# Antibody Fv designs against an SbtR-like C-terminal domain

The target is the transcriptional regulator SbtR-like C-terminal domain-containing protein from Actinomycetota.

Target sequence: MENLSATVEDLLATQPPARALRTWFLRLADLIRIKHGLGDALNTATARDVIDATYAPVLGAIRRLLDAGEQAGELRPGLDESDVLLLMGCLWRVPAGTAGKAQADRLIDTVIHALRPA

Starting Fv, numbered sequentially along each chain: VH: EVQLVESGGGLVQPGGSLRLSCAASGFTFSDYYIHWVRQAPGKGLEWVASISTSSGSTSYADSVKGRFTISADTSKNTAYLQMNSLRAEDTAVYYCARSAHGGGFGLEPPRGFDYWGQGTLVTVSS VL: DIQMTQSPSSLSASVGDRVTITCRASQSIADLLAWYQQKPGKAPKLLIYSASTLQSGVPSRFSGSRSGTDFTLTISSLQPEDFATYYCQQYYDSDSYTFGQGTKVEIK

Predicted structure:
């Protein structure tokens, strides 16, 4: 989680903001699938305050990407980072495997399109 | 029944020390953070210190850092606030409060301070 | 530290009135904001967390909303038991939980 949050500047340095947002969320979705596979073992093995501490950095990373997109004219202003996180929740609910990856690609493209300026 | 009971308040001279206790019951103590929040007479709420009962990790307001120490004894379901080098501006009612951990593998936030004790008065006066 | 500025500092209202209290954060805190009610001589009571989520047991006349760094607590129809002081609190920064200065709601 923290490692992924720290990669935002690298993505923005190499990709336009809307594409950086896409890449970032697909990586988050992959990480969440790994965490789901570890499930109860992860929750009992890791101190819960350490897990809780990932929420604010995740929202901060999204805020940074949304601000960059607004400044570049690629994303509309006034987007709420917690709303975007909720919208992107669909990405880690798709099935595993090739079909699920294709579905995730379609879903993220639909969401990113909706976040563009009118 | 969830209970948080503060004790240990009283009158103390400037420069003195006092230890507050927060006895918890009716819930699994290790599932919660414990916080100390103070309120000077006629004033608003000021956060003082927090502890994670699961890891022992602590945090402090700048106004008390270096003078106050929060701790917890999970075998007694009790948190403590050791207050040293007390000053007149430390005069307040001291509340303990709890907050639950988040969920969703870090994608759901911790919640607010959902239960508070009754408070214990600390008066720092010459 | 993240500053939380509440307004108004006090207000007078009648039973049945719609009451609105605002809280502004000095930086983004996402939705990590709580509202508390405190009656004289009593401990604070959690009303709302995550900006808009109602705590269990809290009457539905209380609601919270967010617009950027501006947060609002609304009491849709003020009741006699709602005369109290209200505080907002950010918990975005776990190293510095900051409260607003409070809003006293008084009977007109």
């Amino acid at each position: 989680m923290e490692n992924l949050s720290a990669t935002v500047e690298d993505l923005l340095a190499t990709q336009p903001p809307a594409r950086a947002l896409r890449t970032w969320f697909l990586r988050l979705a992959d990480l969440i699938r790994i965490k789901h596979g570890l499930g109860d073992a992860l929750n009992t093995a890791t101190a819960r305050d350490v897990i809780d501490a990932t929420y604010a950095p995740v929202l901060g990373a999204i805020r940074r990407l949304l601000d960059a997109g607004e400044q570049a004219g690629e994303l509309r202003p006034g987007l709420d980072e917690s709303d975007v996180l909720l919208l992107m929740g669909c990405l880690w609910r798709v099935p595993a495997g090739t079909a699920g990856k294709a579905q995730a690609d379609r879903l993220i493209d639909t969401v990113i399109h909706a976040l563009r300026p009118a | 029944e969830v209970q948080l009971v503060e004790s240990g308040g009283g009158l103390v001279q400037p420069g003195g020390s006092l230890r507050l206790s927060c006895a918890a019951s009716g819930f699994t103590f290790s599932d919660y953070y414990i916080h100390w929040v103070r309120q000077a007479p006629g004033k608003g709420l000021e956060w003082v210190a927090s502890i994670s009962t699961s890891s022992g990790s602590t945090s402090y307001a700048d106004s008390v850092k270096g003078r106050f120490t929060i701790s917890a004894d999970t075998s007694k379901n009790t948190a403590y606030l050791q207050m040293n080098s007390l000053r007149a501006e430390d005069t307040a009612v001291y509340y303990c409060a709890r907050s639950a951990h988040g969920g969703g593998f870090g994608l759901e936030p911790p919640r607010g301070f959902d239960y508070w004790g009754q408070g214990t008065l600390v008066t720092v006066s010459s | 530290d993240i500053q939380m500025t509440q307004s108004p500092s006090s207000l007078s209202a009648s039973v049945g009135d719609r009451v609105t209290i605002t809280c502004r954060a000095s930086q983004s805190i996402a939705d990590l904001l709580a509202w508390y009610q405190q009656k004289p001589g009593k401990a604070p009571k959690l009303l709302i967390y995550s900006a808009s989520t109602l705590q269990s047991g809290v009457p539905s006349r209380f609601s919270g909303s967010r617009s950027g760094t501006d947060f609002t607590l609304t009491i849709s129809s003020l009741q006699p038991e709602d005369f109290a002081t209200y505080y907002c609190q950010q918990y975005y920064d776990s190293d510095s939980y900051t409260f607003g200065q409070g809003t006293k709601v008084e009977i007109k």

All structures and binding outcomes here are computed, not measured.

## Position 31 in VL and VH

Relative to the starting design, VL D31N in CDR-L1 is predicted to strengthen the interaction. VL Asp31 only grazes the target's Tyr55, Leu59 and Ser82, whereas asparagine hydrogen-bonds to Ser82. That serine follows the acidic Asp80 and Glu81, so a neutral amide plausibly suits the spot better than another negative charge. This mutant becomes the reference, the design on which further substitutions are made and judged.

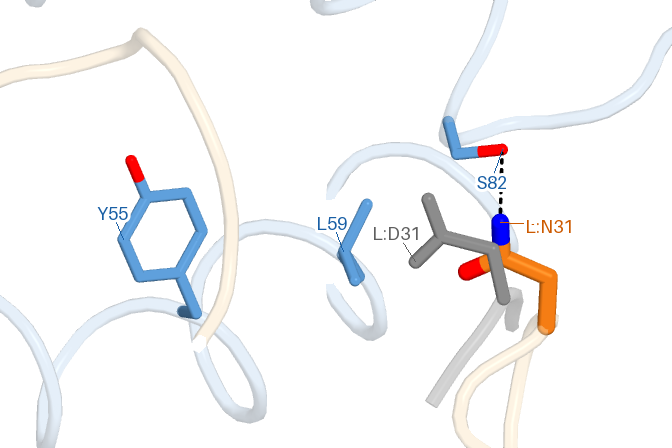
VL D31N beside target Tyr55, Leu59 and Ser82, with the old side chain gray, the new one orange and the target's residues blue. Only one of the repeated predictions is pictured each time, with dashes for its possible hydrogen bonds; the text goes by what most predictions agree on, which may be fewer bonds.

Were the reference to take on VH D31G in CDR-H1, the expected result would be a loss of binding. VH Asp31 forms a salt bridge with the target's Arg48, which glycine hardly reaches. Losing that charge pair is the likely cost, and the aspartate stays.

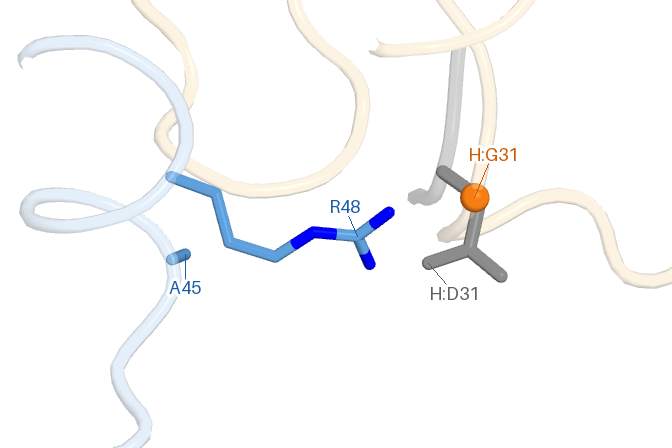
VH D31G with target Ala45 and Arg48.

## CDR-H3 and the VL loops

In the mutant combining VH H101V and VH F105G, both in CDR-H3, predicted recognition of the target is poorer. Valine keeps the packing of VH His101 against the target's Arg48 but cannot make its hydrogen bond to Asp52. VH Phe105 lies against target Met1, Ile32, Lys35, His36 and Ile51, while glycine merely brushes His36. Either loss could matter, and neither substitution is kept.

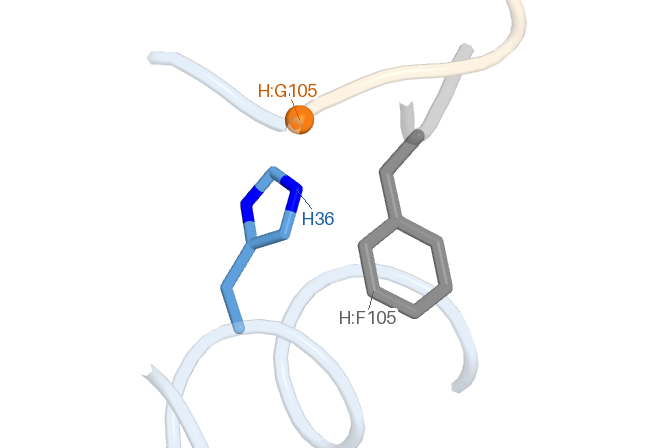
VH F105G near target His36, with the old binder laid onto the new pose.

The VL Y92L mutant, altered in CDR-L3, is predicted to bind about as tightly as the reference. VL Tyr92 rests on the target's Ala56 and hydrogen-bonds to its backbone, whereas leucine scarcely meets it. Small packing gains and losses elsewhere may offset this, or the tyrosine may contribute little. The reference is unchanged.

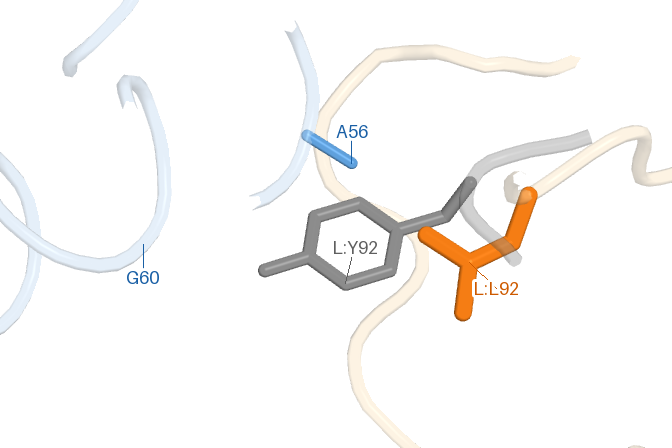
VL Y92L with target Ala56 and Gly60.

Compared with the reference, VH H101N makes the modelled interaction weaker. Asparagine sits against the target's Asp52 but reproduces neither the histidine's hydrogen bond to it nor its packing on Arg48. A small polar side chain seems a poor replacement here, and it is not adopted.

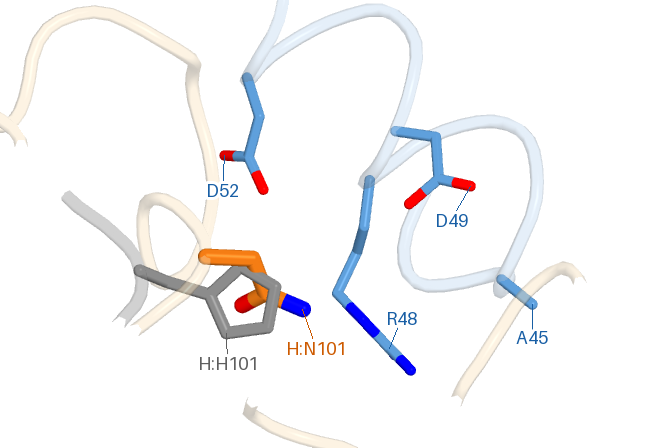
VH H101N with target Ala45, Arg48, Asp49 and Asp52.

Introducing VL N31G is expected to cost some binding. The hydrogen bond from VL Asn31 to the target's Ser82 disappears, and glycine makes no lasting contact. Since glycine is also uncharged, asparagine appears to offer more than the removal of a negative charge. It remains in place.

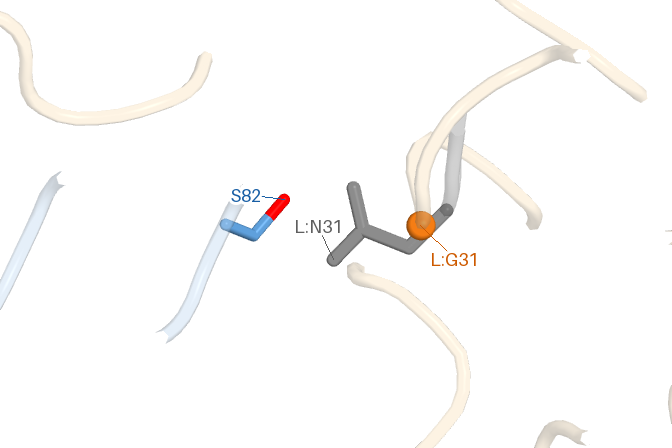
VL N31G with target Ser82.

With VH H101L and VH F105T together, computed recognition of the target is better. VH Leu101 gives up the hydrogen bond to the target's Asp52 but packs against both Arg48 and Asp49. VH Thr105 trades the phenylalanine's broad packing for a hydrogen bond from its backbone to target Lys35. Nearby, VH Ser54 and the backbone of VH Gly102 gain hydrogen bonds to target Arg48.

Leucine may cover the nonpolar parts of those charged side chains better than the shorter valine or asparagine, but neither substitution is tested alone, so the credit belongs to the pair. Both enter the reference.

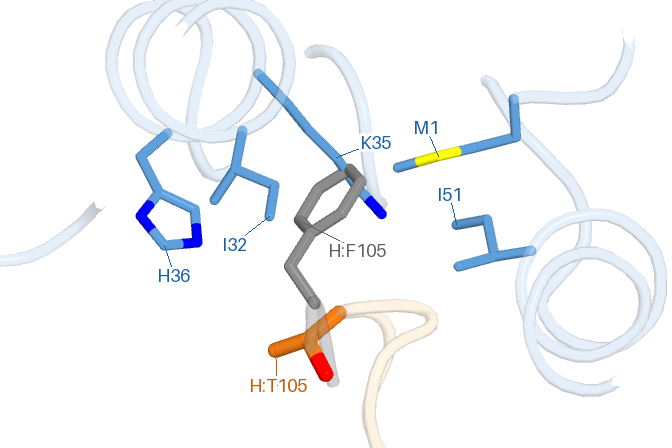
VH F105T with target Met1, Ile32, Lys35, His36 and Ile51.

The VL Y92W mutant is predicted to hold the target about as tightly as the new reference. Tryptophan lies on the target's Ala56 just as tyrosine does, and its larger ring finds no new partner. Together with the leucine result, this suggests a tolerant position. Tyrosine is retained.

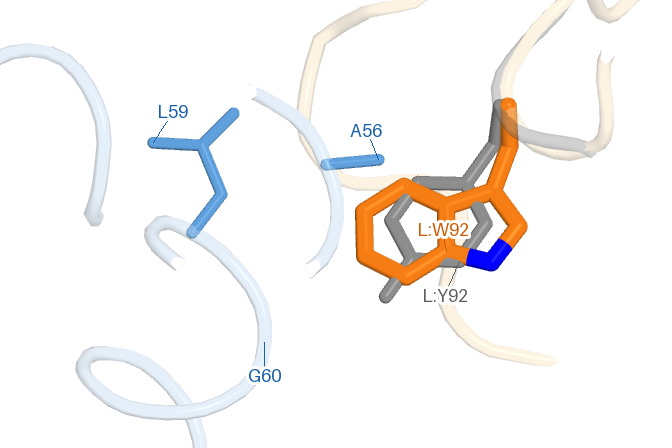
VL Y92W with target Ala56, Leu59 and Gly60.

Set against the reference, VH E108M in CDR-H3 weakens the predicted interaction. Glutamate and methionine both make only glancing contact with the target's Tyr55, so direct contacts do not explain the result. The surrounding loop changes its contacts: VH Leu107 gains packing on target Val58, while the backbones of VH Gly104, Thr105 and Gly106 lose hydrogen bonds to target Lys35 and Thr54. The glutamate may influence the loop's shape, and it stays.

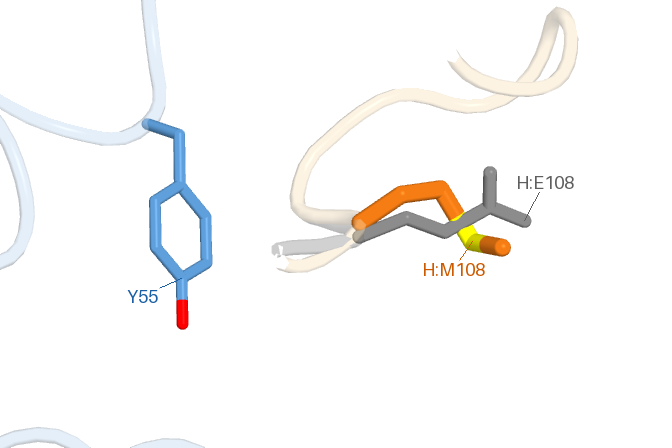
VH E108M with target Tyr55.

## CDR-H3 together with CDR-H1 or CDR-L1

Were the reference to acquire VH S30Y and VH G106N, the predicted result would be a large loss of binding. In CDR-H1, VH Ser30 skims the target's Arg48, and tyrosine does no more than skim Arg48 and Ala45. In CDR-H3, the backbone hydrogen bond from VH Gly106 to target Thr54 gives way to one from asparagine to His36.

Some contacts form elsewhere, but VH Tyr33 and Ser52 stop packing on target Asp49, and VH Ser54 loses its bond to Arg48. This suggests a shifted pose that cannot be assigned to either substitution alone. Both are dropped.

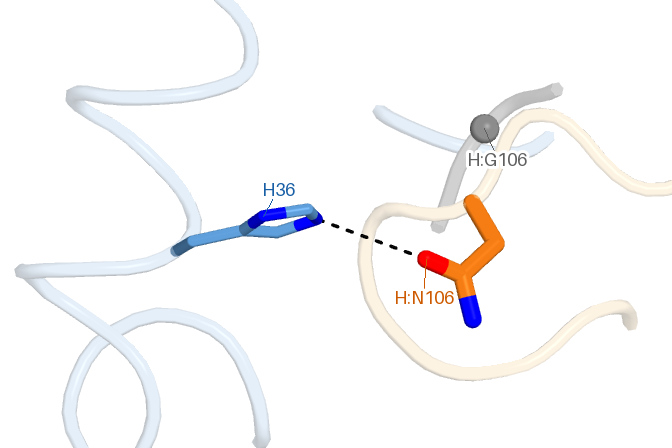
VH G106N near target His36, with the old binder laid onto the new pose.

In the mutant carrying VH P110W and VL L32W, predicted recognition is far poorer. In the reference, VH Pro110 of CDR-H3 and VL Leu32 of CDR-L1 both press on the target's Tyr55, and the leucine also meets Leu59. With the tryptophans, no reliable binding pose emerges, so their contacts cannot be described. Crowding around Tyr55 is plausible, as is a change in the loop once proline is gone. Neither is carried forward.

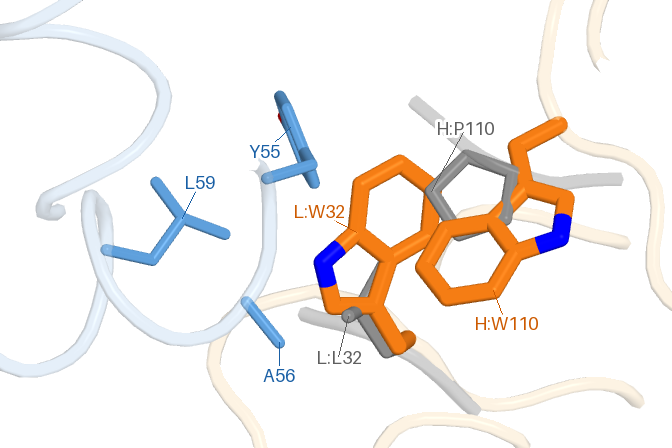
VL L32W and VH P110W with target Tyr55, Ala56 and Leu59, the mutant laid onto the earlier design's pose.

## Behind the contact surface

The VL Y91L mutant, altered in CDR-L3, is predicted to bind more tightly than the reference. Neither tyrosine nor leucine makes sustained contact with the target, so the effect is presumably indirect, perhaps through how CDR-H3 sits against VL. VH Leu107 gains packing on target Val58, and VH Gly104, Thr105 and Gly106 lose their backbone hydrogen bonds to target Lys35 and Thr54.

The same changes accompany VH E108M, which has the opposite outcome, so they explain neither result on their own. VL Leu91 joins the reference.

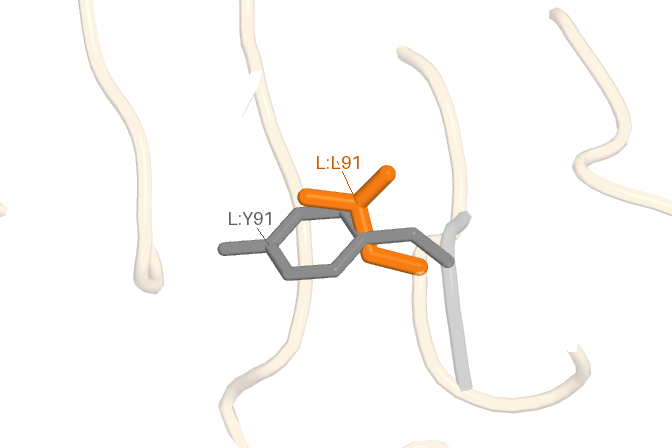
VL Y91L, with no target residue close enough to be drawn.

Relative to this reference, VH S99L at the base of CDR-H3 makes the computed interaction weaker. Neither side chain holds a contact with the target, and the only change, added packing of VH Leu107 on target Ile32, does not account for the loss. The larger residue may disturb the loop's footing. Serine is kept.

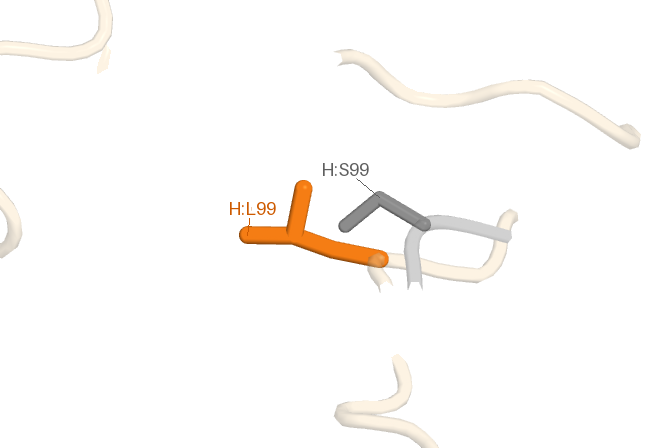
VH S99L, with no target residue close enough to be drawn.

## Along the target helix from Asp49 to Leu59

Taking on VH Y33L in CDR-H1 is expected to bring a large loss of binding. VH Tyr33 packs on the target's Asp49 and hydrogen-bonds to Asp52, while leucine, shorter and without a hydroxyl, does neither. In CDR-H2, VH Ser52, Ser54 and Ser55 also lose contacts with target Arg48 and Asp49, suggesting that the tyrosine helps seat that neighbouring loop. The mutant is set aside.

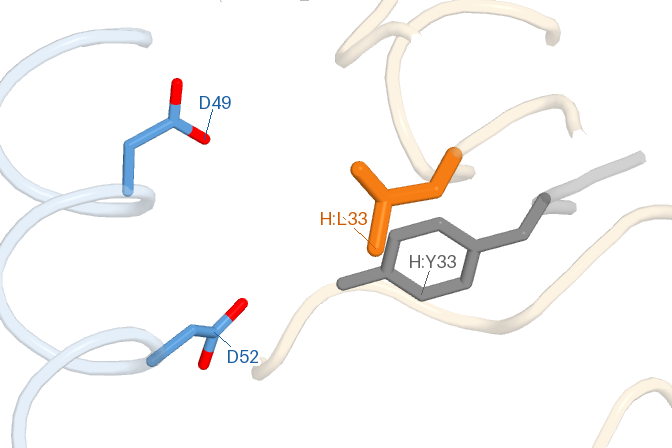
VH Y33L with target Asp49 and Asp52.

In the VH Y33W mutant, modelled recognition is far poorer than in the reference. Tryptophan still hydrogen-bonds to the target's Asp52, but it no longer packs on Asp49, and the same CDR-H2 contacts are lost despite new packing on target Ala45. An aromatic hydrogen-bond donor is apparently not enough, and the position seems to need tyrosine's particular shape. Tyrosine stays.

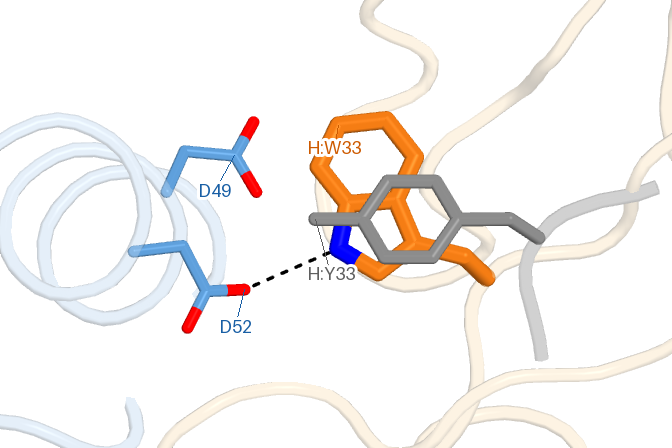
VH Y33W with target Asp49 and Asp52.

The VL L32S mutant is predicted to bind much less tightly than the reference. VL Leu32 fits against the target's Tyr55, Ala56 and Leu59, a hydrophobic patch with which the small, polar serine keeps no contact. A regained backbone hydrogen bond from VH Gly106 to target Thr54 evidently does not compensate, and leucine is retained.

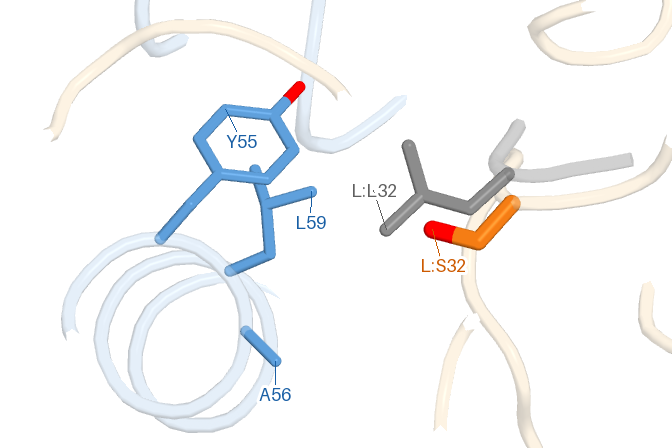
VL L32S with target Tyr55, Ala56 and Leu59.

## The resulting Fv

The best design carries VH H101L, VH F105T, VL D31N and VL Y91L. It is predicted to bind far better than the starting Fv, and its interface is modelled with confidence.

Final sequence: VH: EVQLVESGGGLVQPGGSLRLSCAASGFTFSDYYIHWVRQAPGKGLEWVASISTSSGSTSYADSVKGRFTISADTSKNTAYLQMNSLRAEDTAVYYCARSALGGGTGLEPPRGFDYWGQGTLVTVSS VL: DIQMTQSPSSLSASVGDRVTITCRASQSIANLLAWYQQKPGKAPKLLIYSASTLQSGVPSRFSGSRSGTDFTLTISSLQPEDFATYYCQQLYDSDSYTFGQGTKVEIK

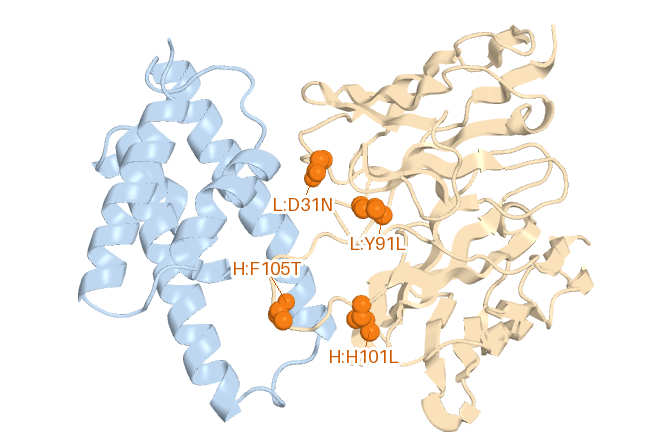
The whole final complex, with the target pale blue, the binder pale orange and the side chains that differ from the start as orange spheres.

## What the target wants from a binder

At the target's charged Arg48, Asp49 and Asp52, the predictions favor an acidic partner for the arginine at VH 31 and, most clearly, tyrosine at VH 33. The CDR-H2 serines and the backbone of VH Gly102 supply further hydrogen bonds. Leucine at VH 101 is favored in combination with threonine at VH 105.

On the target's hydrophobic Tyr55, Ala56, Val58, Leu59 and Trp92, the predictions favor nonpolar side chains of moderate size. VL Leu32 has the most direct support, and VH Leu107, Pro109 and Pro110 complete the modelled packing. Toward target Ser82, a neutral hydrogen-bonding asparagine at VL 31 is preferred, while framework VL Arg66, which no mutant tests, pairs with target Asp80 and Glu81.

Away from direct contact, the predictions favor leucine at VL 91 and keeping VH Ser99 and Glu108. VL 92 accepts leucine or tryptophan without benefit. They disfavor glycine at position 31 of either chain, leucine or tryptophan at VH 33, asparagine at VH 101 and serine at VL 32. They also weigh against the pair VH H101V and F105G, and strongly against the bulkier pairs VH S30Y with G106N and VH P110W with VL L32W.